User: The target is a NIPSNAP domain-containing protein from a Chloroflexota bacterium.

Target sequence: MPMFRRVLTGRVAPGKHGEFLRAVEEALDYQSARGIEARFSVWDAITGQASTVEIVAEFEDLRELEQFEELAAQDQEFAKLRRAVREAMVFDSAVINIYRNLV

Starting nanobody, numbered sequentially along its chain: QVQLQESGGGSVQAGGSLRLSCVASGSIDSIRIRDWYRQAPGKQRELVAGISRFGYTRYGDFVKGRFTISRDNAKNTVYLQMDSLKPEDTAVYYCAARLGFRFRGEADYWGHGTQVTVSS

Predicted structure:
């Protein structure tokens, strides 16, 4: 059964860990209120480059992924909330990859 | 670990209004979303409204602006204002709480439900 993962990886800016967590929690709450069905998790790296984080969204199928992408493209409040997350991160450190489950 | 207690149900004529309340107690700091669901006899439980910790709201399609969810954080209470009630709104209304960022499946905690009956 295919499952998709959208992974944002980046680094939290020095001194902004509290701001980052607050911004992420608010963005996740907003997505829930808009009916996005993805499962979300946020990870802090314990090895490798310092302050590295991952924001993970898991989707059951393409329909769920497309619903998320539509919100991301069209919703101004979500855009503001995502900007707040990026403002707590090291400039230009965030990379987004979307994976399809192979097994 | 979380207890939810509904109140405010009752009987009303079509076109009338009711306000439901749901107070939460216990480990309330862990609650991210408070929802109202309803279930009529023989039907599946359906989302009526939800409100997040930060105040973002969502509504079932059938609501069409007739119901409003709100909260009072000082009292740990969520309200559902139901206006322009119709006989098809007759159901048991349940308060529910979600602890995590996972939104599939059932809520983590449920209240006992309160009956709303709308007569024509």
């Amino acid at each position: 059964m295919p499952m998709f993962r959208r992974v944002l990886t980046g680094r939290v800016a020095p001194g902004k860990h509290g701001e980052f967590l607050r911004a992420v929690e608010e963005a996740l709450d907003y997505q829930s209120a808009r009916g996005i069905e993805a499962r979300f998790s946020v990870w802090d790296a314990i090895t490798g480059q310092a302050s590295t984080v991952e924001i993970v969204a898991e989707f059951e199928d393409l329909r769920e992924l497309e619903q998320f992408e539509e919100l991301a493209a069209q919703d101004q409040e979500f855009a503001k909330l995502r900007r707040a997350v990026r403002e707590a991160m090291v400039f230009d450190s965030a990379v987004i990859n979307i994976y399809r489950n192979l097994v | 670990q979380v207890q939810l207690q509904e109140s405010g149900g009752g009987s009303v004529q079509a076109g009338g209004s009711l306000r439901l309340s749901c107070v939460a107690s216990g480990s309330i700091d862990s609650i991210r979303i408070r929802d109202w669901y309803r279930q009529a006899p023989g039907k599946q439980r359906e989302l009526v409204a939800g409100i997040s910790r930060f105040g973002y709201t969502r509504y079932g399609d059938f609501v069409k602006g007739r119901f409003t969810i709100s909260r009072d954080n000082a009292k740990n209470t969520v309200y559902l204002q139901m206006d322009s009630l119709k006989p098809e709104d007759t159901a048991v209304y349940y308060c529910a709480a979600r602890l995590g960022f996972r939104f599939r499946g059932e809520a983590d905690y449920w209240g006992h439900g309160t009956q709303v009956t709308v007569s024509s």

Model: All structures and binding outcomes here are computed, and none is measured.

User: What does Ser52Asp + Phe103Met do to the nanobody?

Model: The modelled interface deteriorates sharply. Ser52 in CDR2 rests against target Asp29, and Phe103 in CDR3 against target Ser32, but the mutant cannot be placed reliably. Asp52 might repel Asp29, though the mutations' effects cannot be separated.

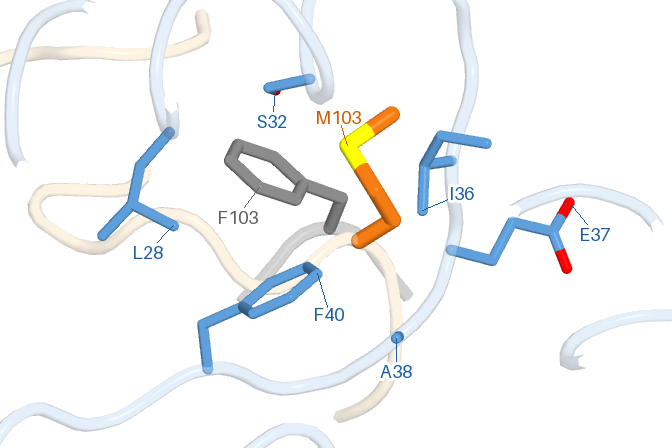
Phe103Met (old side chain gray, new orange) beside target Leu28, Ser32 and Phe40 (blue). Dashes in these pictures mark polar contacts in a single prediction; the text goes by what most predictions agree on, which may be fewer bonds.

User: What about Phe54Leu?

Model: Predicted affinity is lower. The CDR2 ring lies across Glu25, Glu26 and Asp29 on a target helix. With leucine the binding position is uncertain, so its contacts are unknown.

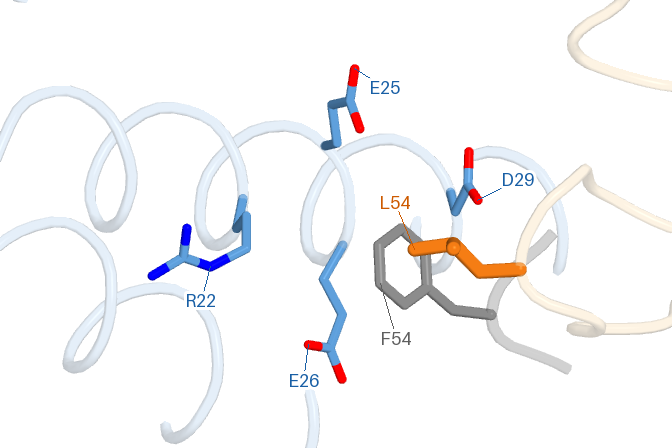
Phe54Leu with target Glu25, Glu26 and Asp29.

User: And Phe103Arg?

Model: Predicted affinity is essentially unchanged. The ring's contact with target Ser32 goes, and arginine only grazes target Arg39. The starting design stays the baseline.

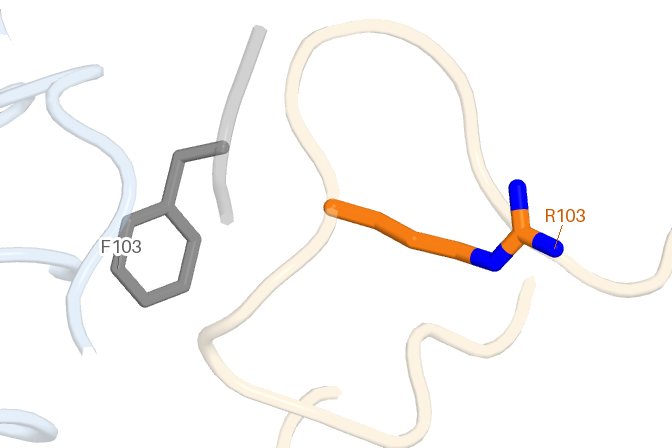
Phe103Arg, with the old binder overlaid on the new pose and no target residue close enough to draw.

User: How does Phe54Trp fare?

Model: It is a poorer predicted binder, with no dependable placement. The larger ring may not fit where phenylalanine meets target Glu25, Glu26 and Asp29.

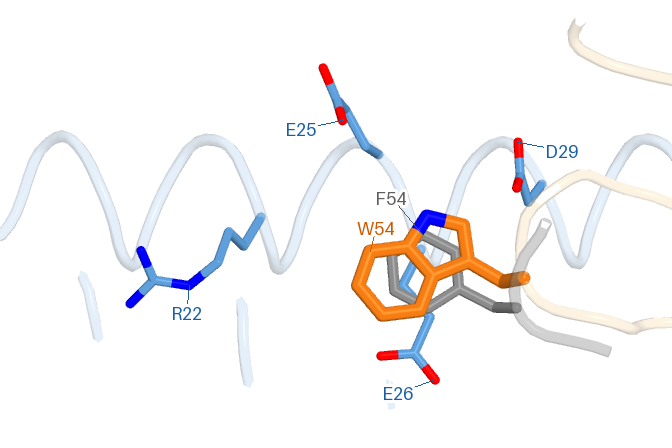
Phe54Trp with target Glu25, Glu26 and Asp29.

User: What happens with Arg32Pro in CDR1?

Model: The modelled interface deteriorates. Arg32 forms a salt bridge with target Glu25, which proline cannot replace. Proline may also distort the loop, but the mutant complex is too uncertain to tell.

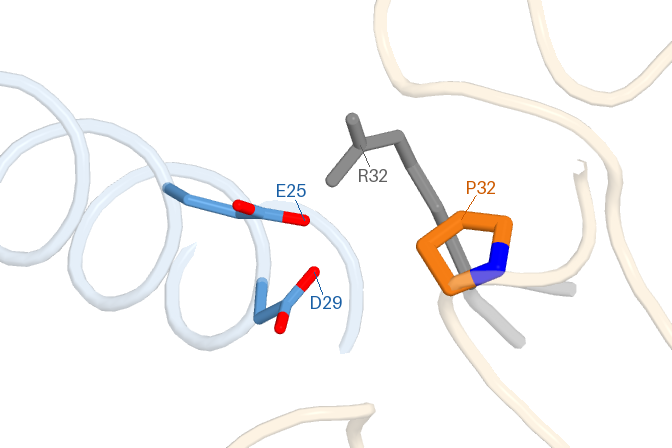
Arg32Pro with target Glu25 and Asp29.

User: And Phe54Gln?

Model: Predicted affinity is lower. Glutamine could in principle hydrogen-bond to the acidic target residues under the ring, but no trustworthy arrangement emerges.

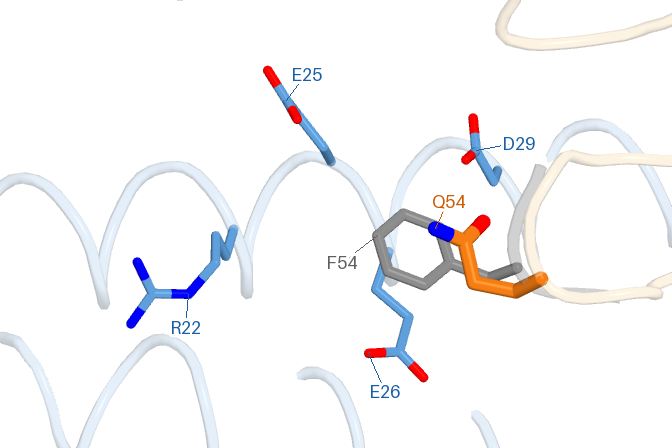
Phe54Gln with target Glu25, Glu26 and Asp29.

User: What about Tyr56Thr in CDR2?

Model: This is a much poorer predicted binder. Tyr56 hydrogen-bonds to target Glu26 and Glu77 and lies against Glu26, Asp29 and Tyr30. The mutant's placement is unresolved, but threonine is probably too short to span these residues.

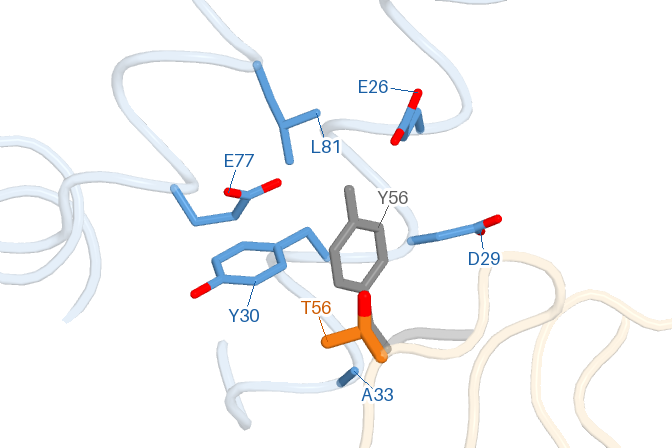
Tyr56Thr with target Glu26, Asp29, Tyr30 and Glu77.

User: How does Ile33Arg + Phe54Leu fare?

Model: The modelled interface improves, making this the baseline. In CDR1, Ile33 hardly reaches target Ser32, whereas arginine lies against it and forms a hydrogen bond. Leu54 keeps the ring's three partners and adds a backbone hydrogen bond to target Asp29. Since Phe54Leu alone is unfavorable, Arg33 appears to drive the gain.

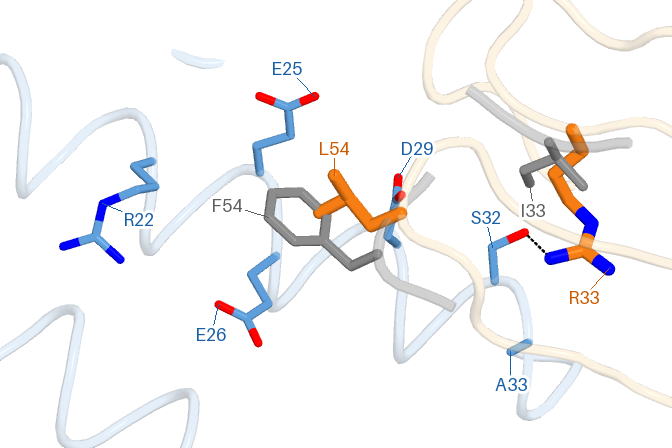
Ile33Arg + Phe54Leu with target Glu25, Glu26, Asp29 and Ser32.

User: What does Phe103Arg do on this baseline?

Model: Predicted affinity is far lower. Phe103 now nestles among target Leu28, Gln31, Ser32, Ile36 and Phe40, with a backbone hydrogen bond to Ala38. Arginine leaves the complex ill-defined. The ring has more contacts to lose here, which may explain why the same mutation is neutral earlier.

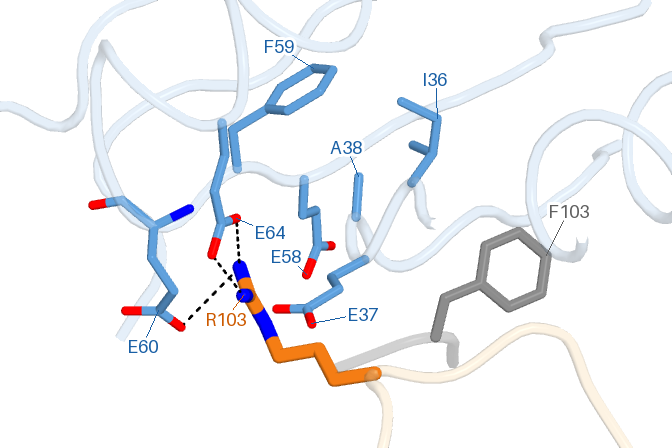
Phe103Arg with target Ala38, Glu58, Glu60 and Glu64.

User: And Arg53Lys in CDR2?

Model: It is a better predicted binder and becomes the baseline. Arg53 only brushes target Glu25 and Asp29, while Lys53 hydrogen-bonds to Asp29 through its backbone. Phe103 loses target Gln31. Lysine may let the loop settle differently, since the new bond does not use its side chain.

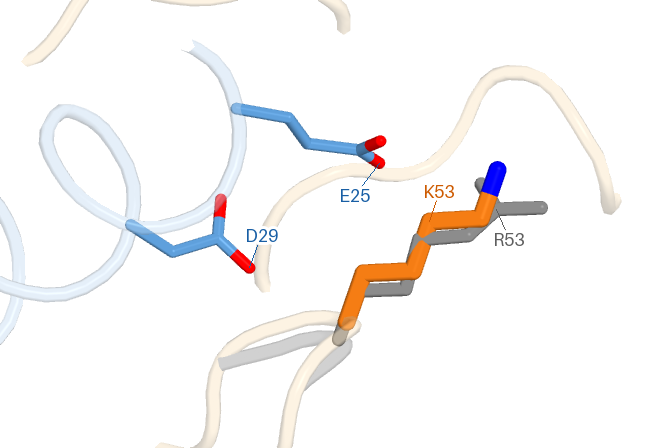
Arg53Lys with target Glu25 and Asp29.

User: What about Phe101Tyr + Phe103Arg, both in CDR3?

Model: The modelled interface deteriorates greatly. Phe101 touches target Glu25, Leu28 and Phe40. Tyrosine keeps the backbone bond to Phe40 but shifts toward Ser32 and Asp29, hydrogen-bonding to the latter. Arg103 gives up the ring's contacts and scarcely reaches target Arg39, and binder Arg32 loses its salt bridge, now with Asp29. Either mutation could contribute.

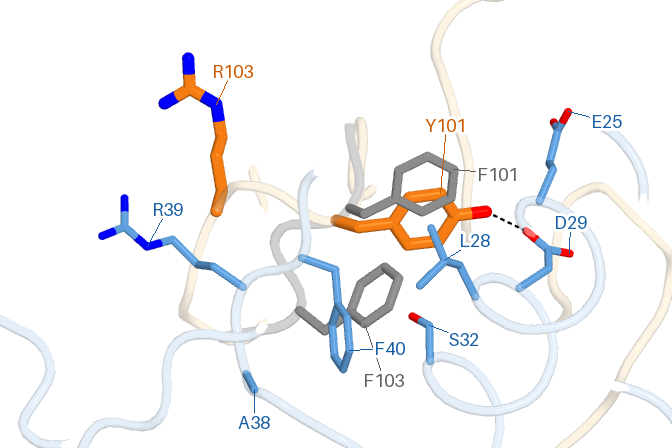
Phe101Tyr + Phe103Arg with target Leu28, Asp29, Arg39 and Phe40.

User: How does Arg58Asn in CDR2 fare?

Model: Predicted affinity is higher, and the mutation is kept. Arg58 touches target Ala33 and Gly35, asparagine only Ala33. Binder Arg33 gains a hydrogen bond to the target's Ser32 backbone, while Arg32 loses contact with Glu25. The shorter, neutral side chain may accommodate Arg33 better.

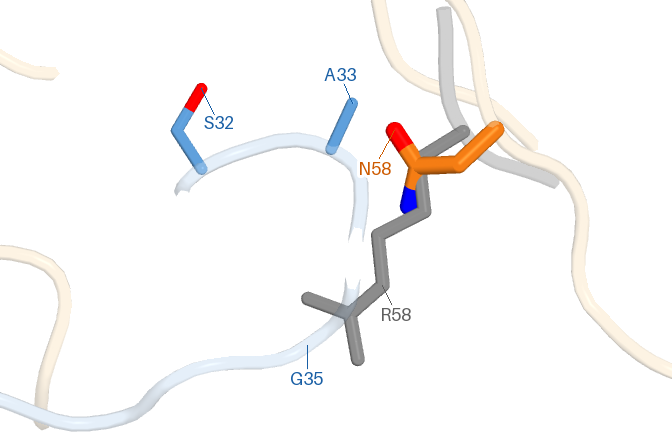
Arg58Asn with target Ser32, Ala33 and Gly35.

User: And Phe103Arg with Asn58 in place?

Model: That is a far poorer predicted binder. Arginine leaves target Ser32, Phe40 and Ala38 for a salt bridge with Glu64, contact with Glu60 and a hydrogen bond to the Glu37 backbone. Binder Arg33 also loses its hold on Ser32. The new salt bridge apparently cannot repay those losses.

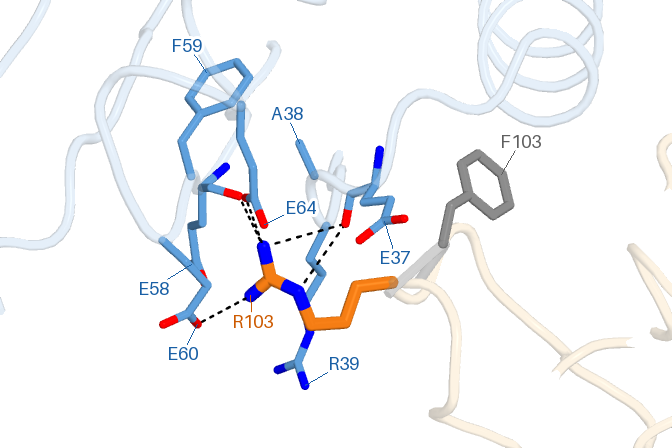
Phe103Arg with target Glu37, Glu60 and Glu64.

User: What does Phe101Arg do?

Model: Predicted affinity is much lower, and the binder's position becomes uncertain. Phe101 sits against target Leu28 and Phe40, a hydrophobic patch that probably suits a charged side chain poorly.

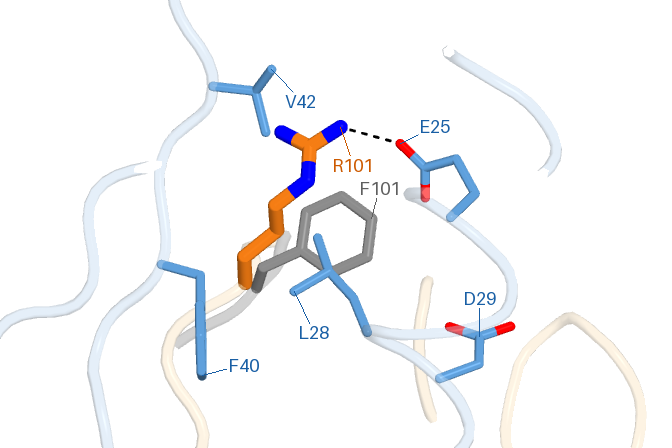
Phe101Arg with target Glu25, Leu28 and Phe40.

User: What about Arg33Leu?

Model: The modelled interface deteriorates severely, leaving no reliable placement. Arg33 hydrogen-bonds to both the side chain and backbone of target Ser32. Leucine, like the original isoleucine, has no side-chain donor, a likely reason for the loss.

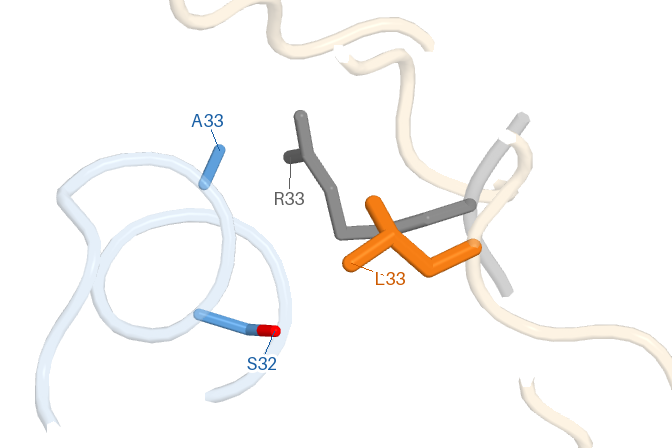
Arg33Leu with target Ser32 and Ala33.

User: And Asn58Tyr + Phe103Leu?

Model: Predicted affinity is far lower. Tyr58 keeps the contact with target Ala33. Leu103 retains Ser32 but trades Phe40 and the Ala38 backbone bond for Gly35, Ile36 and Glu37. Binder Phe101 and Arg33 each lose a hydrogen bond to the target backbone. CDR3 seems to slip, though neither mutation is tested alone.

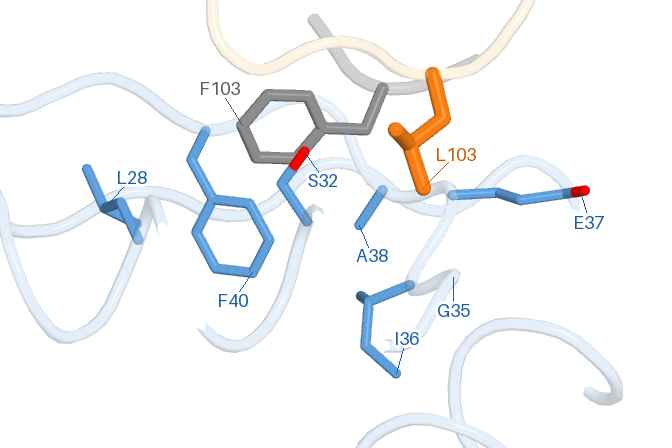
Phe103Leu with target Ser32, Ile36, Glu37 and Phe40.

User: How does Leu54His fare?

Model: It is a better predicted binder and the new baseline. Histidine keeps leucine's contacts with target Glu25, Glu26 and Asp29, including the backbone bond, and adds a side-chain hydrogen bond to Asp29. Binder Ser52 and Lys53 lose their bonds to Asp29, and Arg33 its bond to the Ser32 backbone. A compact polar ring plausibly suits this acidic surface enough to compensate.

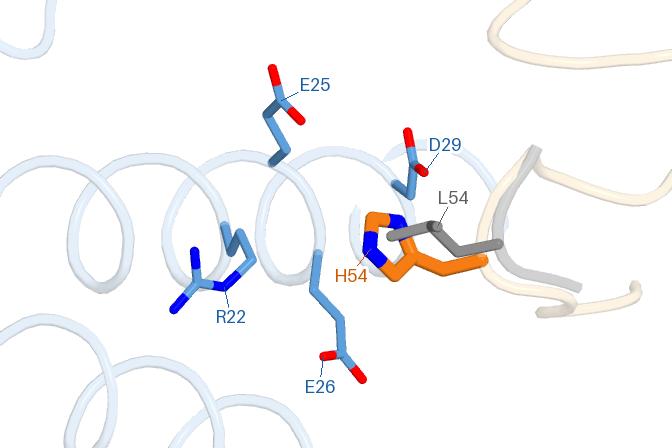
Leu54His with target Glu25, Glu26 and Asp29.

User: What about Phe101Tyr alone?

Model: The modelled interface deteriorates. Tyrosine keeps target Leu28 and Phe40, including the backbone bond, and turns the Glu25 contact into a hydrogen bond. These contacts do not explain the decline.

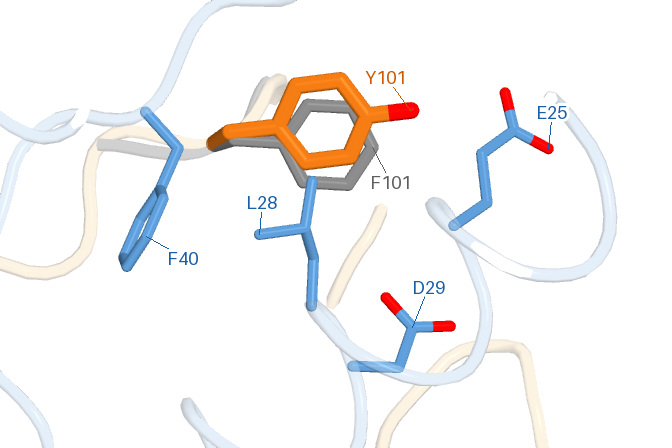
Phe101Tyr with target Glu25, Leu28 and Phe40.

User: Which design comes out best, and what does this target want?

Model: The best carries Ile33Arg + Arg53Lys + Phe54His + Arg58Asn. It is a far better predicted binder than the start, with a confidently modelled interface.

Final sequence: QVQLQESGGGSVQAGGSLRLSCVASGSIDSIRRRDWYRQAPGKQRELVAGISKHGYTNYGDFVKGRFTISRDNAKNTVYLQMDSLKPEDTAVYYCAARLGFRFRGEADYWGHGTQVTVSS

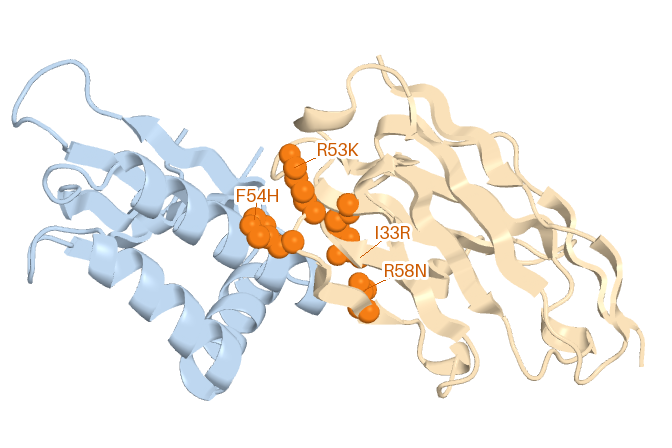
The final complex, with the target pale blue, the binder pale orange and side chains that differ from the start as orange spheres.

Along the target's acidic helix, the predictions favor long or ring-shaped hydrogen-bond donors: binder Arg32 pairing with Asp29, Arg33 reaching Ser32, His54 bonding to Asp29, and Tyr56 covering Glu26 and Tyr30. Lysine at binder position 53 and asparagine at 58 both outperform arginine.

At target Leu28 and Phe40, they favor phenylalanine at binder positions 101 and 103, whose backbones bond to Phe40 and Ala38. Binder Arg104 forms salt bridges with target Glu60 and Glu64, though no mutation tests its importance.

The predictions argue against arginine or tyrosine at binder position 101, arginine at 103 once the ring is well seated, proline at 32, leucine at 33 and threonine at 56. Polarity alone is not enough at 54: glutamine and tryptophan fare poorly in the starting design, while histidine helps with Arg33 in place.